Scientist: Which surface of the target, a bacterial response regulator, does this antibody Fv cover? These are the starting sequences.

Target: MKALRVLVIEDDAVIGLLLGEMLVEMGHDMCAIAATETAAVIAAGRYDPDLMIVDARLGEGSGLSAVEEIRRTGPIPHLFVSGDASRVRALRPKAVVLQKPFREAELVRAIQRVLDAAVAA

Starting Fv: VH: EVQLVESGGGLVKPGGSLRLSCAASGFTFSDYQMHWVRQTPEKRLEWVATISRSGGRTYFPDSVKGRFTISRDNAKNSLYLQMNSLRAEDTAVYYCARPYSSSRIGTQNGMDVWGQGTTVTVSS VL: DIVMTQTPLSLSVTPGQPASISCKSSQRVVFSDRNTLLNWYLQKPGQSPQLLIYYVSNRASGVPDRFSGSGSGTDFTLKISRVEAEDVGVYYCMQDLMAPYTFGGGTKVEIK

Co-folded model of the target and the binder:
């Protein structure tokens, strides 16, 4: 699999950096961490990510809302992380969602599911 | 050796359509976002469109949104601009442009390589 | 939309003398990583624009060090320490922080 440029949308910088470390171990690059909806929109345009990993809840705003705004420019592969995956799936039935806490192997499978769905579309 | 070559410009009446092409060579085309920029007769530069590396995301200013479509064919190293419902204010020299990248992470800034431009004239 | 305003509109310079061009943005063009997304271009007569400066002050490859950029926030300056005949053309500033990406109106530099 080609190395991915990954945008992490997460307001907790420690969690964002931990995700970055997992991504490097998978052979991917975290191109940015964005803590807000506005920063996420700018980063998506500036870094042209292949994939977004999105915390469904942000301190100021919503990961779901950030993805909706970014997708106005076109589709982009993404997955959500949430402490309440059932709630995210109720709002976005087709979304790939990881329930926190999760292990690296679960993140690997979720990324593959997102990429497989993008190819099929 | 890095080259961008535009084609497809011409004279068209208001309400008409044109399709511009840009042929890329000398670099890995699929690694770059690509832009269209136009220069008006008054010599103003206006950003017209941007397309992601995969072609999946596109960006437009309000002045052309809904009328112009940008696309790419990475297998053919080609970039396209479909212009519909053309207006007199769309008269310009149209350039395709490749971003400057100074970092391995792919921060793509500015516009480093420009084609020679192709002229679009919209006039009755 | 972020409006980019350049002054002066034109400059007539004796060869070997310095030149200075101002660009003001209607909003800050600084991203959260502290990078300022302000670029400068030169369009020589009969040519396409060429990138001169990115990130306010970084010279693009092959650009002579007589060109320098500075500024912060909303106020930016391009300086040419000693203008040469090959520096004739129109200079544009540009922001690429957020769409719509926008250019200044241009500053024409001529030799006296």
């Amino acid at each position: 699999m080609k190395a991915l440029r990954v945008l992490v949308i997460e307001d907790d910088a420690v969690i964002g950096l931990l995700l970055g470390e997992m991504l490097v171990e998978m052979g991917h690059d975290m191109c940015a961490i964005a803590a807000t909806e506005t920063a996420a929109v700018i980063a998506a345009g500036r870094y042209d990510p292949d994939l977004m990993i999105v915390d469904a809840r942000l301190g100021e705003g919503s990961g779901l809302s950030a993805v909706e705004e970014i997708r106005r420019t076109g589709p982009i592969p993404h997955l959500f992380v949430s402490g309440d995956a059932s709630r995210v799936r109720a709002l976005r039935p087709k979304a790939v969602v990881l329930q926190k806490p999760f292990r690296e192997a679960e993140l690997v499978r979720a990324i593959q599911r997102v990429l497989d769905a993008a190819v099929a579309a | 050796e890095v080259q961008l070559v535009e084609s497809g410009g011409g004279l068209v009446k208001p309400g008409g359509s044109l399709r511009l092409s840009c042929a890329a060579s000398g670099f890995t085309f699929s690694d770059y976002q690509m832009h269209w920029v136009r220069q008006t007769p008054e010599k103003r530069l206006e950003w017209v469109a941007t397309i992601s590396r995969s072609g999946g995301r596109t960006y437009f200013p309000d002045s052309v949104k809904g009328r112009f479509t940008i696309s790419r064919d990475n297998a053919k190293n080609s970039l396209y601009l479909q212009m519909n419902s053309l207006r007199a204010e769309d008269t310009a020299v149209y350039y395709c442009a490749r971003p400057y990248s100074s970092s391995r992470i792919g921060t793509q800034n500015g516009m480093d390589v420009w084609g020679q431009g192709t002229t679009v004239t919209v006039s009755s | 939309d972020i409006v980019m305003t350049q002054t002066p509109l034109s400059l007539s310079v004796t060869p070997g003398q310095p030149a200075s061009i101002s660009c003001k943005s209607s909003q800050r063009v600084v991203f959260s990583d502290r990078n300022t997304l302000l670029n400068w271009y030169l369009q020589k007569p009969g040519q396409s624009p060429q990138l001169l400066i990115y990130y306010v002050s970084n010279r693009a490859s092959g650009v002579p060090d007589r060109f320098s950029g500075s500024g912060s926030g909303t106020d930016f300056t391009l300086k040419i320490s000693r203008v040469e005949a090959e520096d004739v053309g129109v200079y544009y500033c540009m922001q690429d922080l957020m769409a719509p990406y926008t250019f200044g109106g241009g500053t024409k530099v001529e030799i006296k």

Colleague: It covers a helix carrying Ile42, Arg46 and Tyr47, the following loop with Asp48 and Asp50, the nearby strand residue Arg5, and the stretch from Thr73 to Ile76. VL sits on the helix, while VH mostly meets the loops. Antibody residues are marked VH or VL and numbered sequentially along each chain. All structures and outcomes here come from computational prediction, not measurement.

Scientist: What happens with lysine in place of VH Arg57 and phenylalanine in place of VH Tyr59?

Colleague: In CDR-H2, the arginine forms a salt bridge with target Asp48, hydrogen-bonds to the Pro49 backbone and lies against Thr73, Gly74 and Ile76. The tyrosine rests on target Gly45 and Thr73. Together the mutations bring a large predicted loss, so the starting design remains the reference, our best so far. No reliable binding arrangement emerges. The lost guanidinium or hydroxyl may matter, but this step cannot separate them.

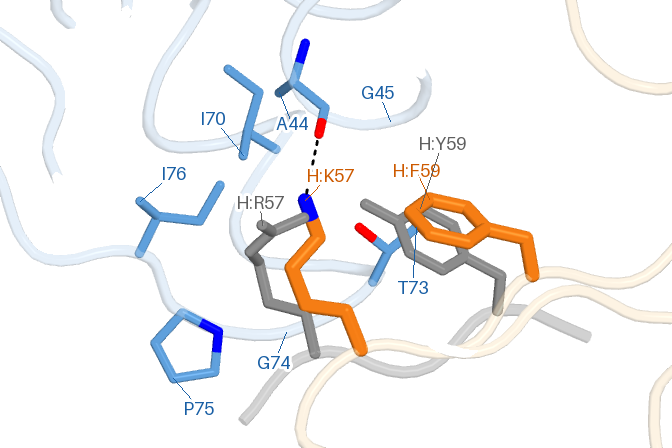
Lysine in place of VH Arg57 and phenylalanine in place of VH Tyr59, old side chains gray and new orange, with target residues including Gly45 and Thr73 in blue. The close-ups each come from a single predicted structure, whose polar contacts are dashed; the text counts only contacts that most of the models share.

Scientist: And phenylalanine in place of VL Leu37?

Colleague: This CDR-L1 leucine leans on target Arg46. The mutation is predicted to improve binding and joins the reference. The ring meets the same arginine, and its flat face may suit that cationic side chain better. Elsewhere, VH Arg53 stops packing against target Asp48, and VH Arg57 trades its salt bridge for hydrogen bonds to target Thr73 and the Ile70 and Gly74 backbones.

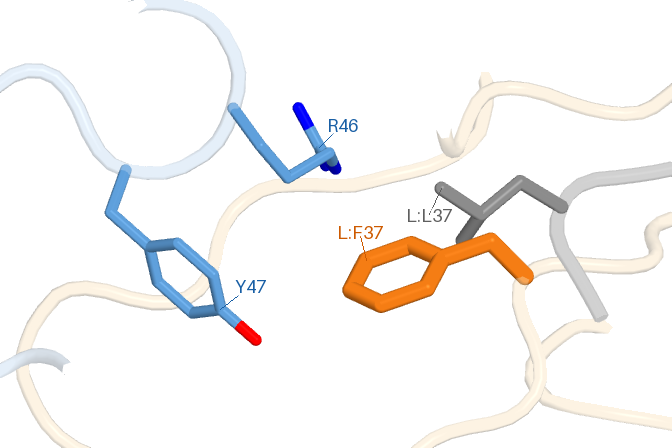
Phenylalanine in place of VL Leu37, beside target Arg46 and Tyr47.

Scientist: What about serine in place of VL Asp96?

Colleague: From CDR-L3, the aspartate holds target Arg46 through a salt bridge and a backbone hydrogen bond. The modelled interaction gets much weaker. Serine only grazes the arginine, and VL Met98 leaves target Ile42, although VH Gln33 gains a hydrogen bond to the target's Gly45 backbone. The arginine probably needs a negative partner here.

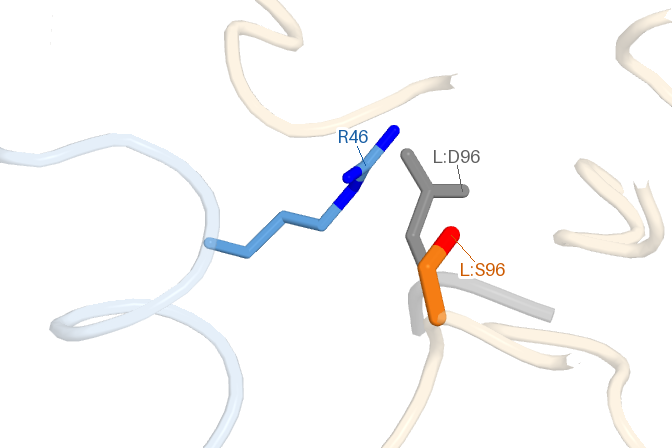
Serine in place of VL Asp96, with target Arg46.

Scientist: How does threonine in place of VH Arg57 fare?

Colleague: In the reference, this arginine hydrogen-bonds to target Ile70, Thr73 and Gly74. Replacing it is computed to be strongly unfavorable, and the complex has no dependable placement. Threonine is probably too short to make those bonds, and it also lacks the charge.

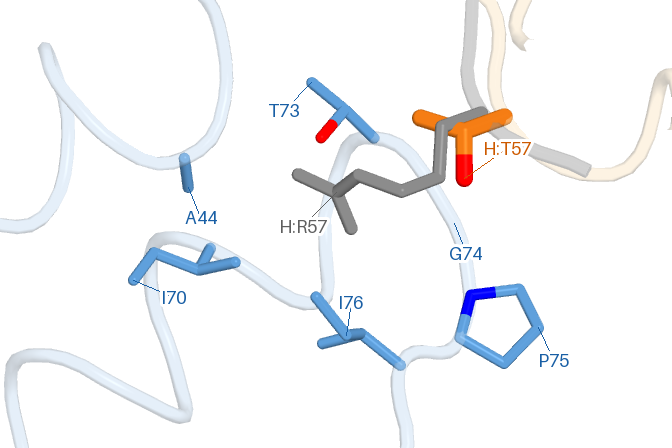
Threonine in place of VH Arg57, overlaid on the earlier pose near target Ile70, Thr73 and Gly74.

Scientist: And methionine in place of VH Arg57, with tyrosine in place of VL Ser32?

Colleague: The arginine has those same contacts, while the CDR-L1 serine just brushes target Ile33. The pair is expected to reduce affinity sharply, and the binding geometry becomes uncertain. Methionine offers length without hydrogen-bond donors, which suggests reach alone is insufficient, though the bulky tyrosine could share responsibility.

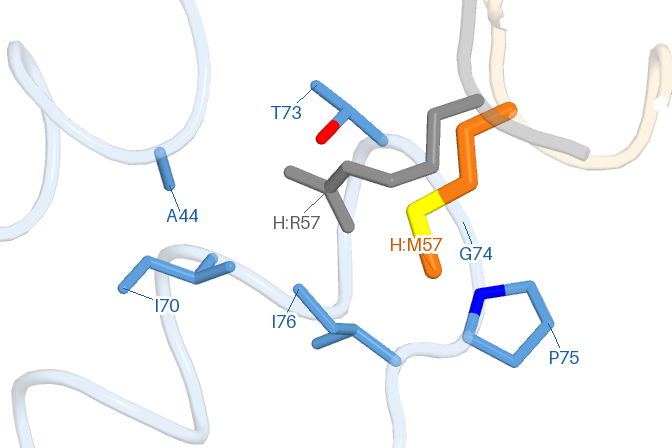
Methionine in place of VH Arg57, overlaid on the earlier pose near target Thr73, Gly74 and Ile76.

Scientist: What does tryptophan in place of VL Phe31 do?

Colleague: This CDR-L1 ring nestles against Ala39, Ile42, Ala43 and Tyr47 on the target helix. The mutation is predicted to impair binding. Tryptophan touches the same residues, so the contacts don't explain the result; perhaps the larger ring fits less comfortably.

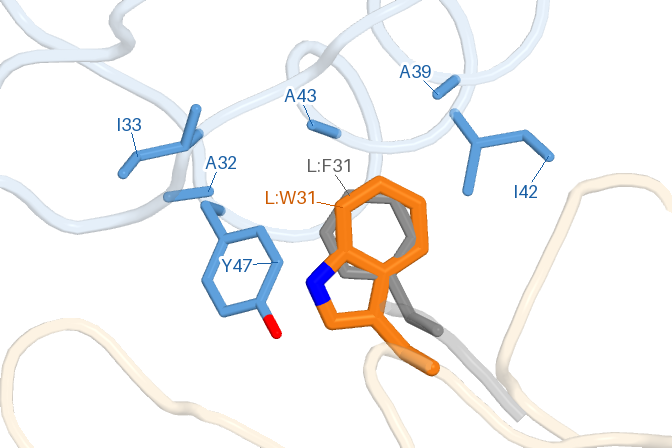
Tryptophan in place of VL Phe31, with target Ala39, Ile42, Ala43 and Tyr47.

Scientist: Suppose there is glutamine in place of VL Phe37?

Colleague: The phenylalanine lies against target Arg46. This step gives a large predicted loss. Glutamine still reaches the arginine, but a flexible polar amide probably makes a poorer packing surface than a ring.

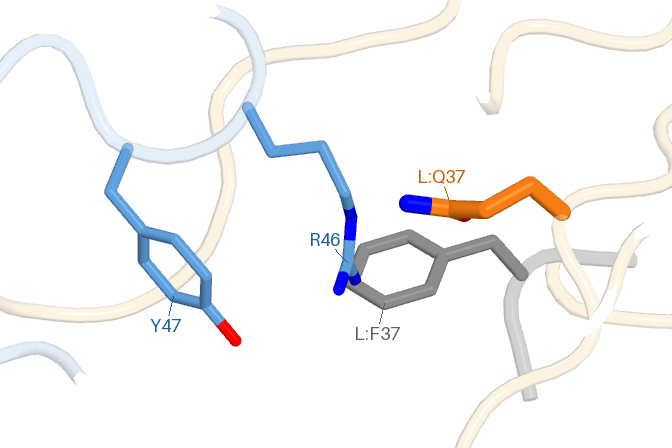
Glutamine in place of VL Phe37, beside target Arg46 and Tyr47.

Scientist: And tryptophan in place of VL Phe37?

Colleague: Again the contact at stake is with target Arg46. The modelled interaction gets weaker. Tryptophan keeps that contact, and VH Arg53 regains its packing against target Asp48, so no lost contact accounts for it. Ring size or shape may matter as well as aromaticity.

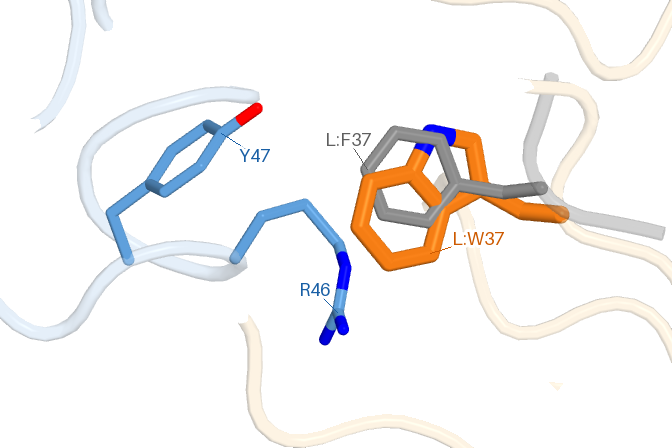
Tryptophan in place of VL Phe37, near target Arg46 and Tyr47.

Scientist: What about histidine in place of VH Ile105?

Colleague: In the reference, this CDR-H3 isoleucine rests on target Asp29. The mutation is computed to be favorable and is carried forward. Histidine hardly meets that aspartate, while VH Arg57 recovers its salt bridge to target Asp48 and gives up its bonds to Ile70, Thr73 and Gly74. Removing a greasy group from beside a carboxylate may help, or the benefit may be indirect.

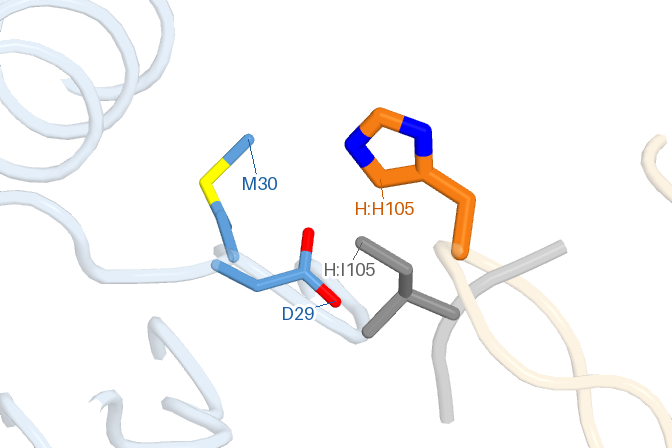
Histidine in place of VH Ile105, with target Asp29 and Met30.

Scientist: How about tyrosine in place of VL Phe31?

Colleague: The phenylalanine still covers target Ala39, Ile42, Ala43 and Tyr47. Affinity is expected to fall. Tyrosine hydrogen-bonds to the target's Ile33 and Ala39 backbones but loses Tyr47. VH Arg57 again swaps its salt bridge for hydrogen bonds, and VH Asn109 bonds to target Arg46. The new bonds may not repay the altered packing and the cost of stripping water from a hydroxyl.

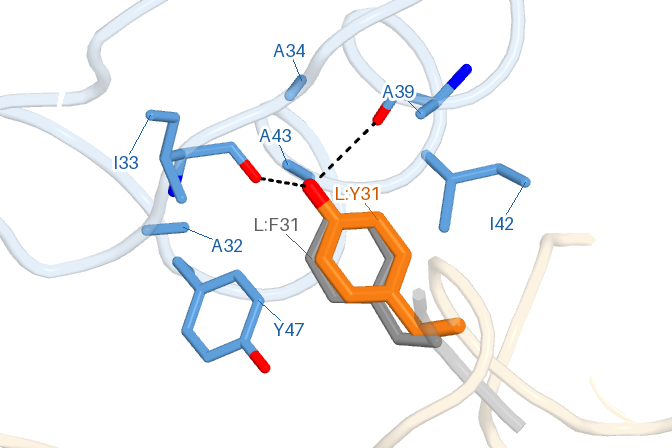
Tyrosine in place of VL Phe31, with target Ile33, Ala39, Ile42 and Tyr47.

Scientist: And tyrosine in place of VL Phe37?

Colleague: That ring now contacts both Arg46 and Tyr47 on the target. The mutation is predicted to impair binding severely. Tyrosine stays on Arg46 but exchanges packing against Tyr47 for a hydrogen bond. VH Asn109 also bonds to target Arg46, and VL Asp33 to target Tyr47. Taken with glutamine, this suggests the position tolerates polar groups poorly, even when they find partners.

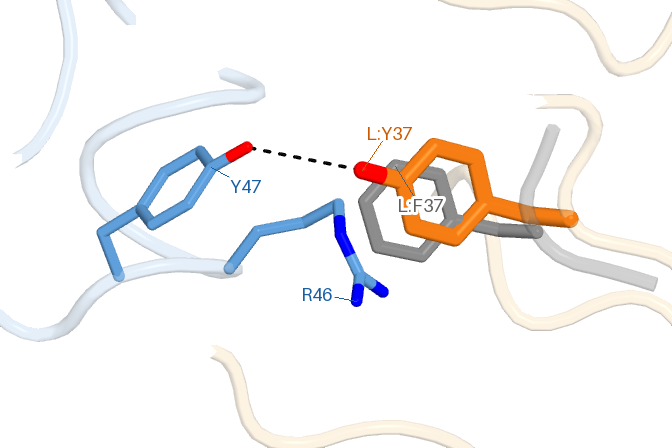
Tyrosine in place of VL Phe37, beside target Arg46 and Tyr47.

Scientist: What happens with leucine in place of VL Phe37?

Colleague: This restores the starting residue where the ring touches target Arg46 and Tyr47. It is computed to be unfavorable. Leucine keeps only the arginine contact. VL Tyr55 gains a hydrogen bond to that arginine, but VH Gln108 and VL Asp96 lose their backbone hydrogen bonds with it. The phenyl ring may help position it for those partners.

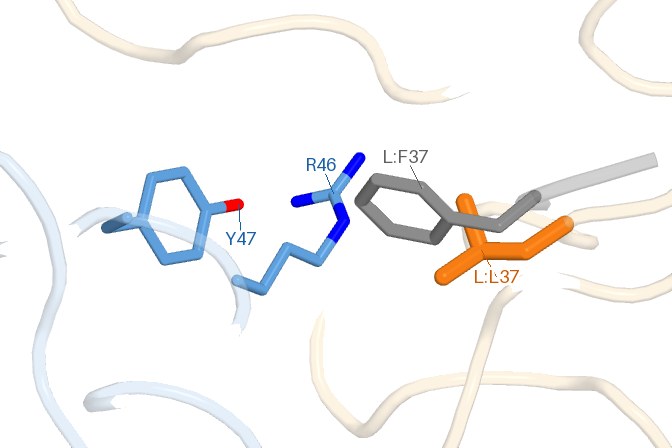
Leucine in place of VL Phe37, with target Arg46 and Tyr47.

Scientist: And threonine in place of VH Ser103?

Colleague: This CDR-H3 serine has no lasting contact with the target. Predicted binding is essentially unchanged, and the reference keeps serine. Threonine makes no consistent contact either, so its extra methyl presumably has little to act on.

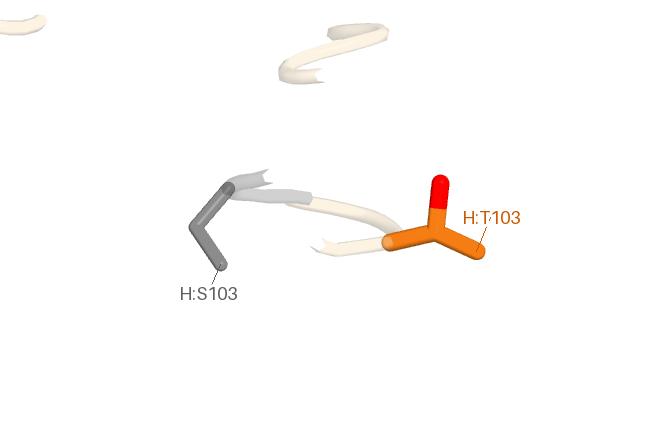
Threonine in place of VH Ser103, with the old binder overlaid on the new pose and no target residue close enough to draw.

Scientist: What about leucine in place of both VL Phe37 and VL Met98?

Colleague: The ring meets target Arg46 and Tyr47, and the CDR-L3 methionine meets target Ile42. The result is a predicted loss. VL Leu98 retains its neighbor, while VL Leu37 again loses target Tyr47, and the same backbone bonds to Arg46 disappear. New contacts, including VH His105 against target Cys31, don't compensate. Since VL Leu37 alone is unfavorable, it could account for this outcome.

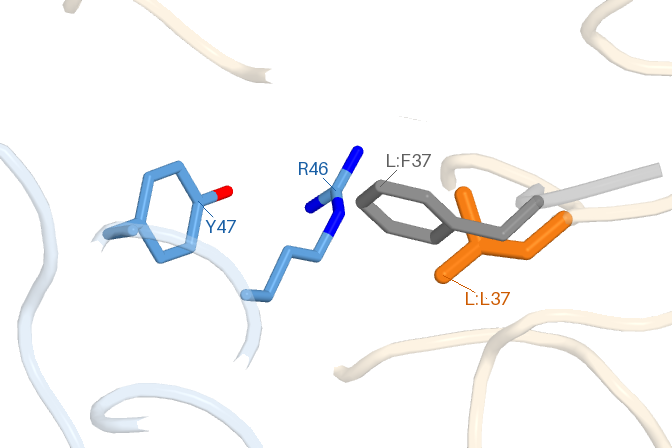
Leucine in place of VL Phe37, near target Arg46 and Tyr47.

Scientist: How do arginine in place of VH Ser52 and glutamate in place of VH Gly106 fare?

Colleague: The CDR-H2 serine skims target Asp48, and the CDR-H3 glycine makes a backbone hydrogen bond to target Arg5. The modelled interaction gets far weaker. The new arginine reaches target Asp48 and bonds to the Gly45 backbone, but the glutamate finds no stable partner. Target Asp48 also loses packing from VH Gln33 and a backbone bond from VH Arg53. Either larger side chain may disturb a close fit, despite the opposite charges nearby.

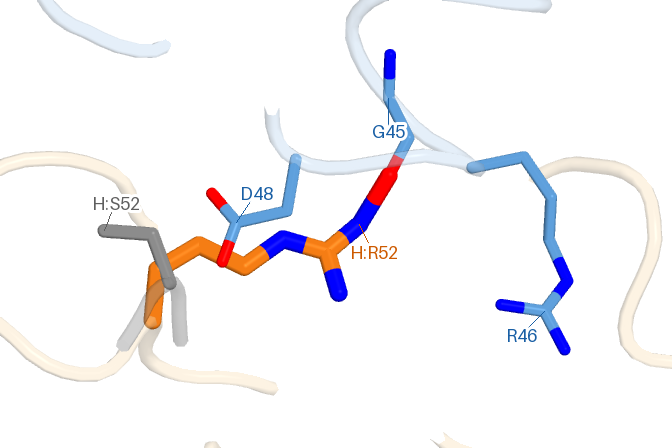
Arginine in place of VH Ser52, with target Gly45, Arg46 and Asp48.

Scientist: And leucine in place of VH Gly56, with proline in place of VH His105?

Colleague: The CDR-H2 glycine lightly touches target Thr73, Gly74 and Pro75, and the histidine grazes target Asp29. This pair is expected to enhance affinity, and both enter the reference. Leucine settles against target Pro75, the new proline has no persistent target contact, and VH Thr107 leaves target Tyr47. Added nonpolar packing, a stiffer CDR-H3 or both could be responsible.

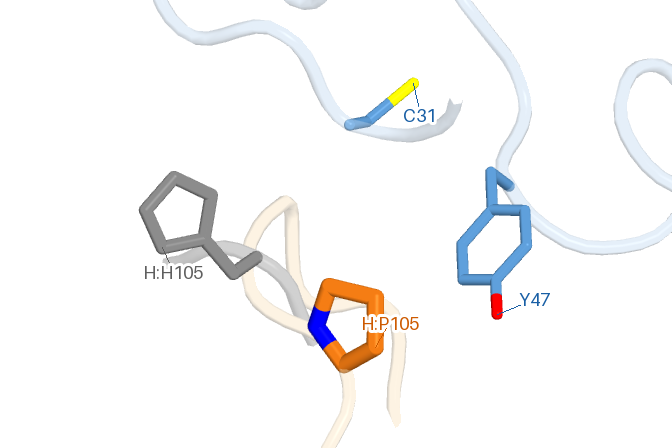
Proline in place of VH His105, with the old binder overlaid on the new pose and target Cys31 and Tyr47 shown.

Scientist: Which design comes out best overall?

Colleague: The one carrying VL Phe37, VH Leu56 and VH Pro105. It shows a large predicted gain over the start, with a confidently modelled interface.

Final Fv: VH: EVQLVESGGGLVKPGGSLRLSCAASGFTFSDYQMHWVRQTPEKRLEWVATISRSGLRTYFPDSVKGRFTISRDNAKNSLYLQMNSLRAEDTAVYYCARPYSSSRPGTQNGMDVWGQGTTVTVSS VL: DIVMTQTPLSLSVTPGQPASISCKSSQRVVFSDRNTFLNWYLQKPGQSPQLLIYYVSNRASGVPDRFSGSGSGTDFTLKISRVEAEDVGVYYCMQDLMAPYTFGGGTKVEIK

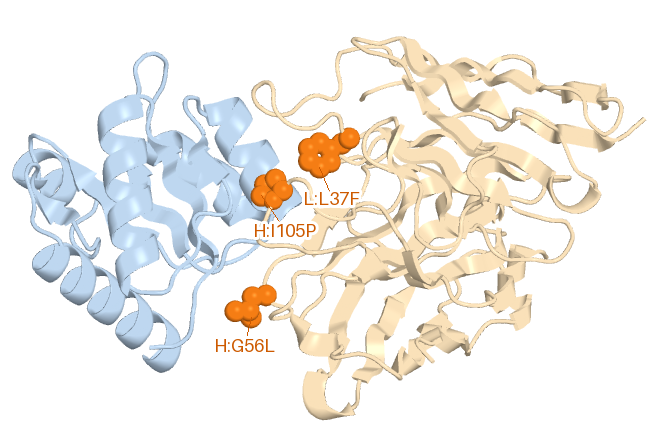
The whole final complex, target pale blue and binder pale orange, with side chains that differ from the start as orange spheres.

Scientist: So what does this target want from a binder?

Colleague: On the helix, the predictions favor plain phenyl rings: VL Phe31 over target Ala39, Ile42, Ala43 and Tyr47, and VL Phe37 against target Arg46 and Tyr47. They also favor acidic VL Asp96 beside that arginine, while nonpolar VL Leu97 and Met98 cover target Ile42.

Along the loops, they favor keeping VH Arg57, whose partners shift but which ends against target Gly74 and Ile76. VH Arg53 pairs with target Asp48 and Asp50, and VH Thr58 and Tyr59 hold target Thr73. VH Leu56 and Pro105 are supported only as a pair.

The predictions argue against larger or more polar replacements for either phenylalanine, and against crowding VH positions 52 and 106 together with long charged side chains. Extra hydrogen bonds are a poor guide here when they come at the expense of existing packing.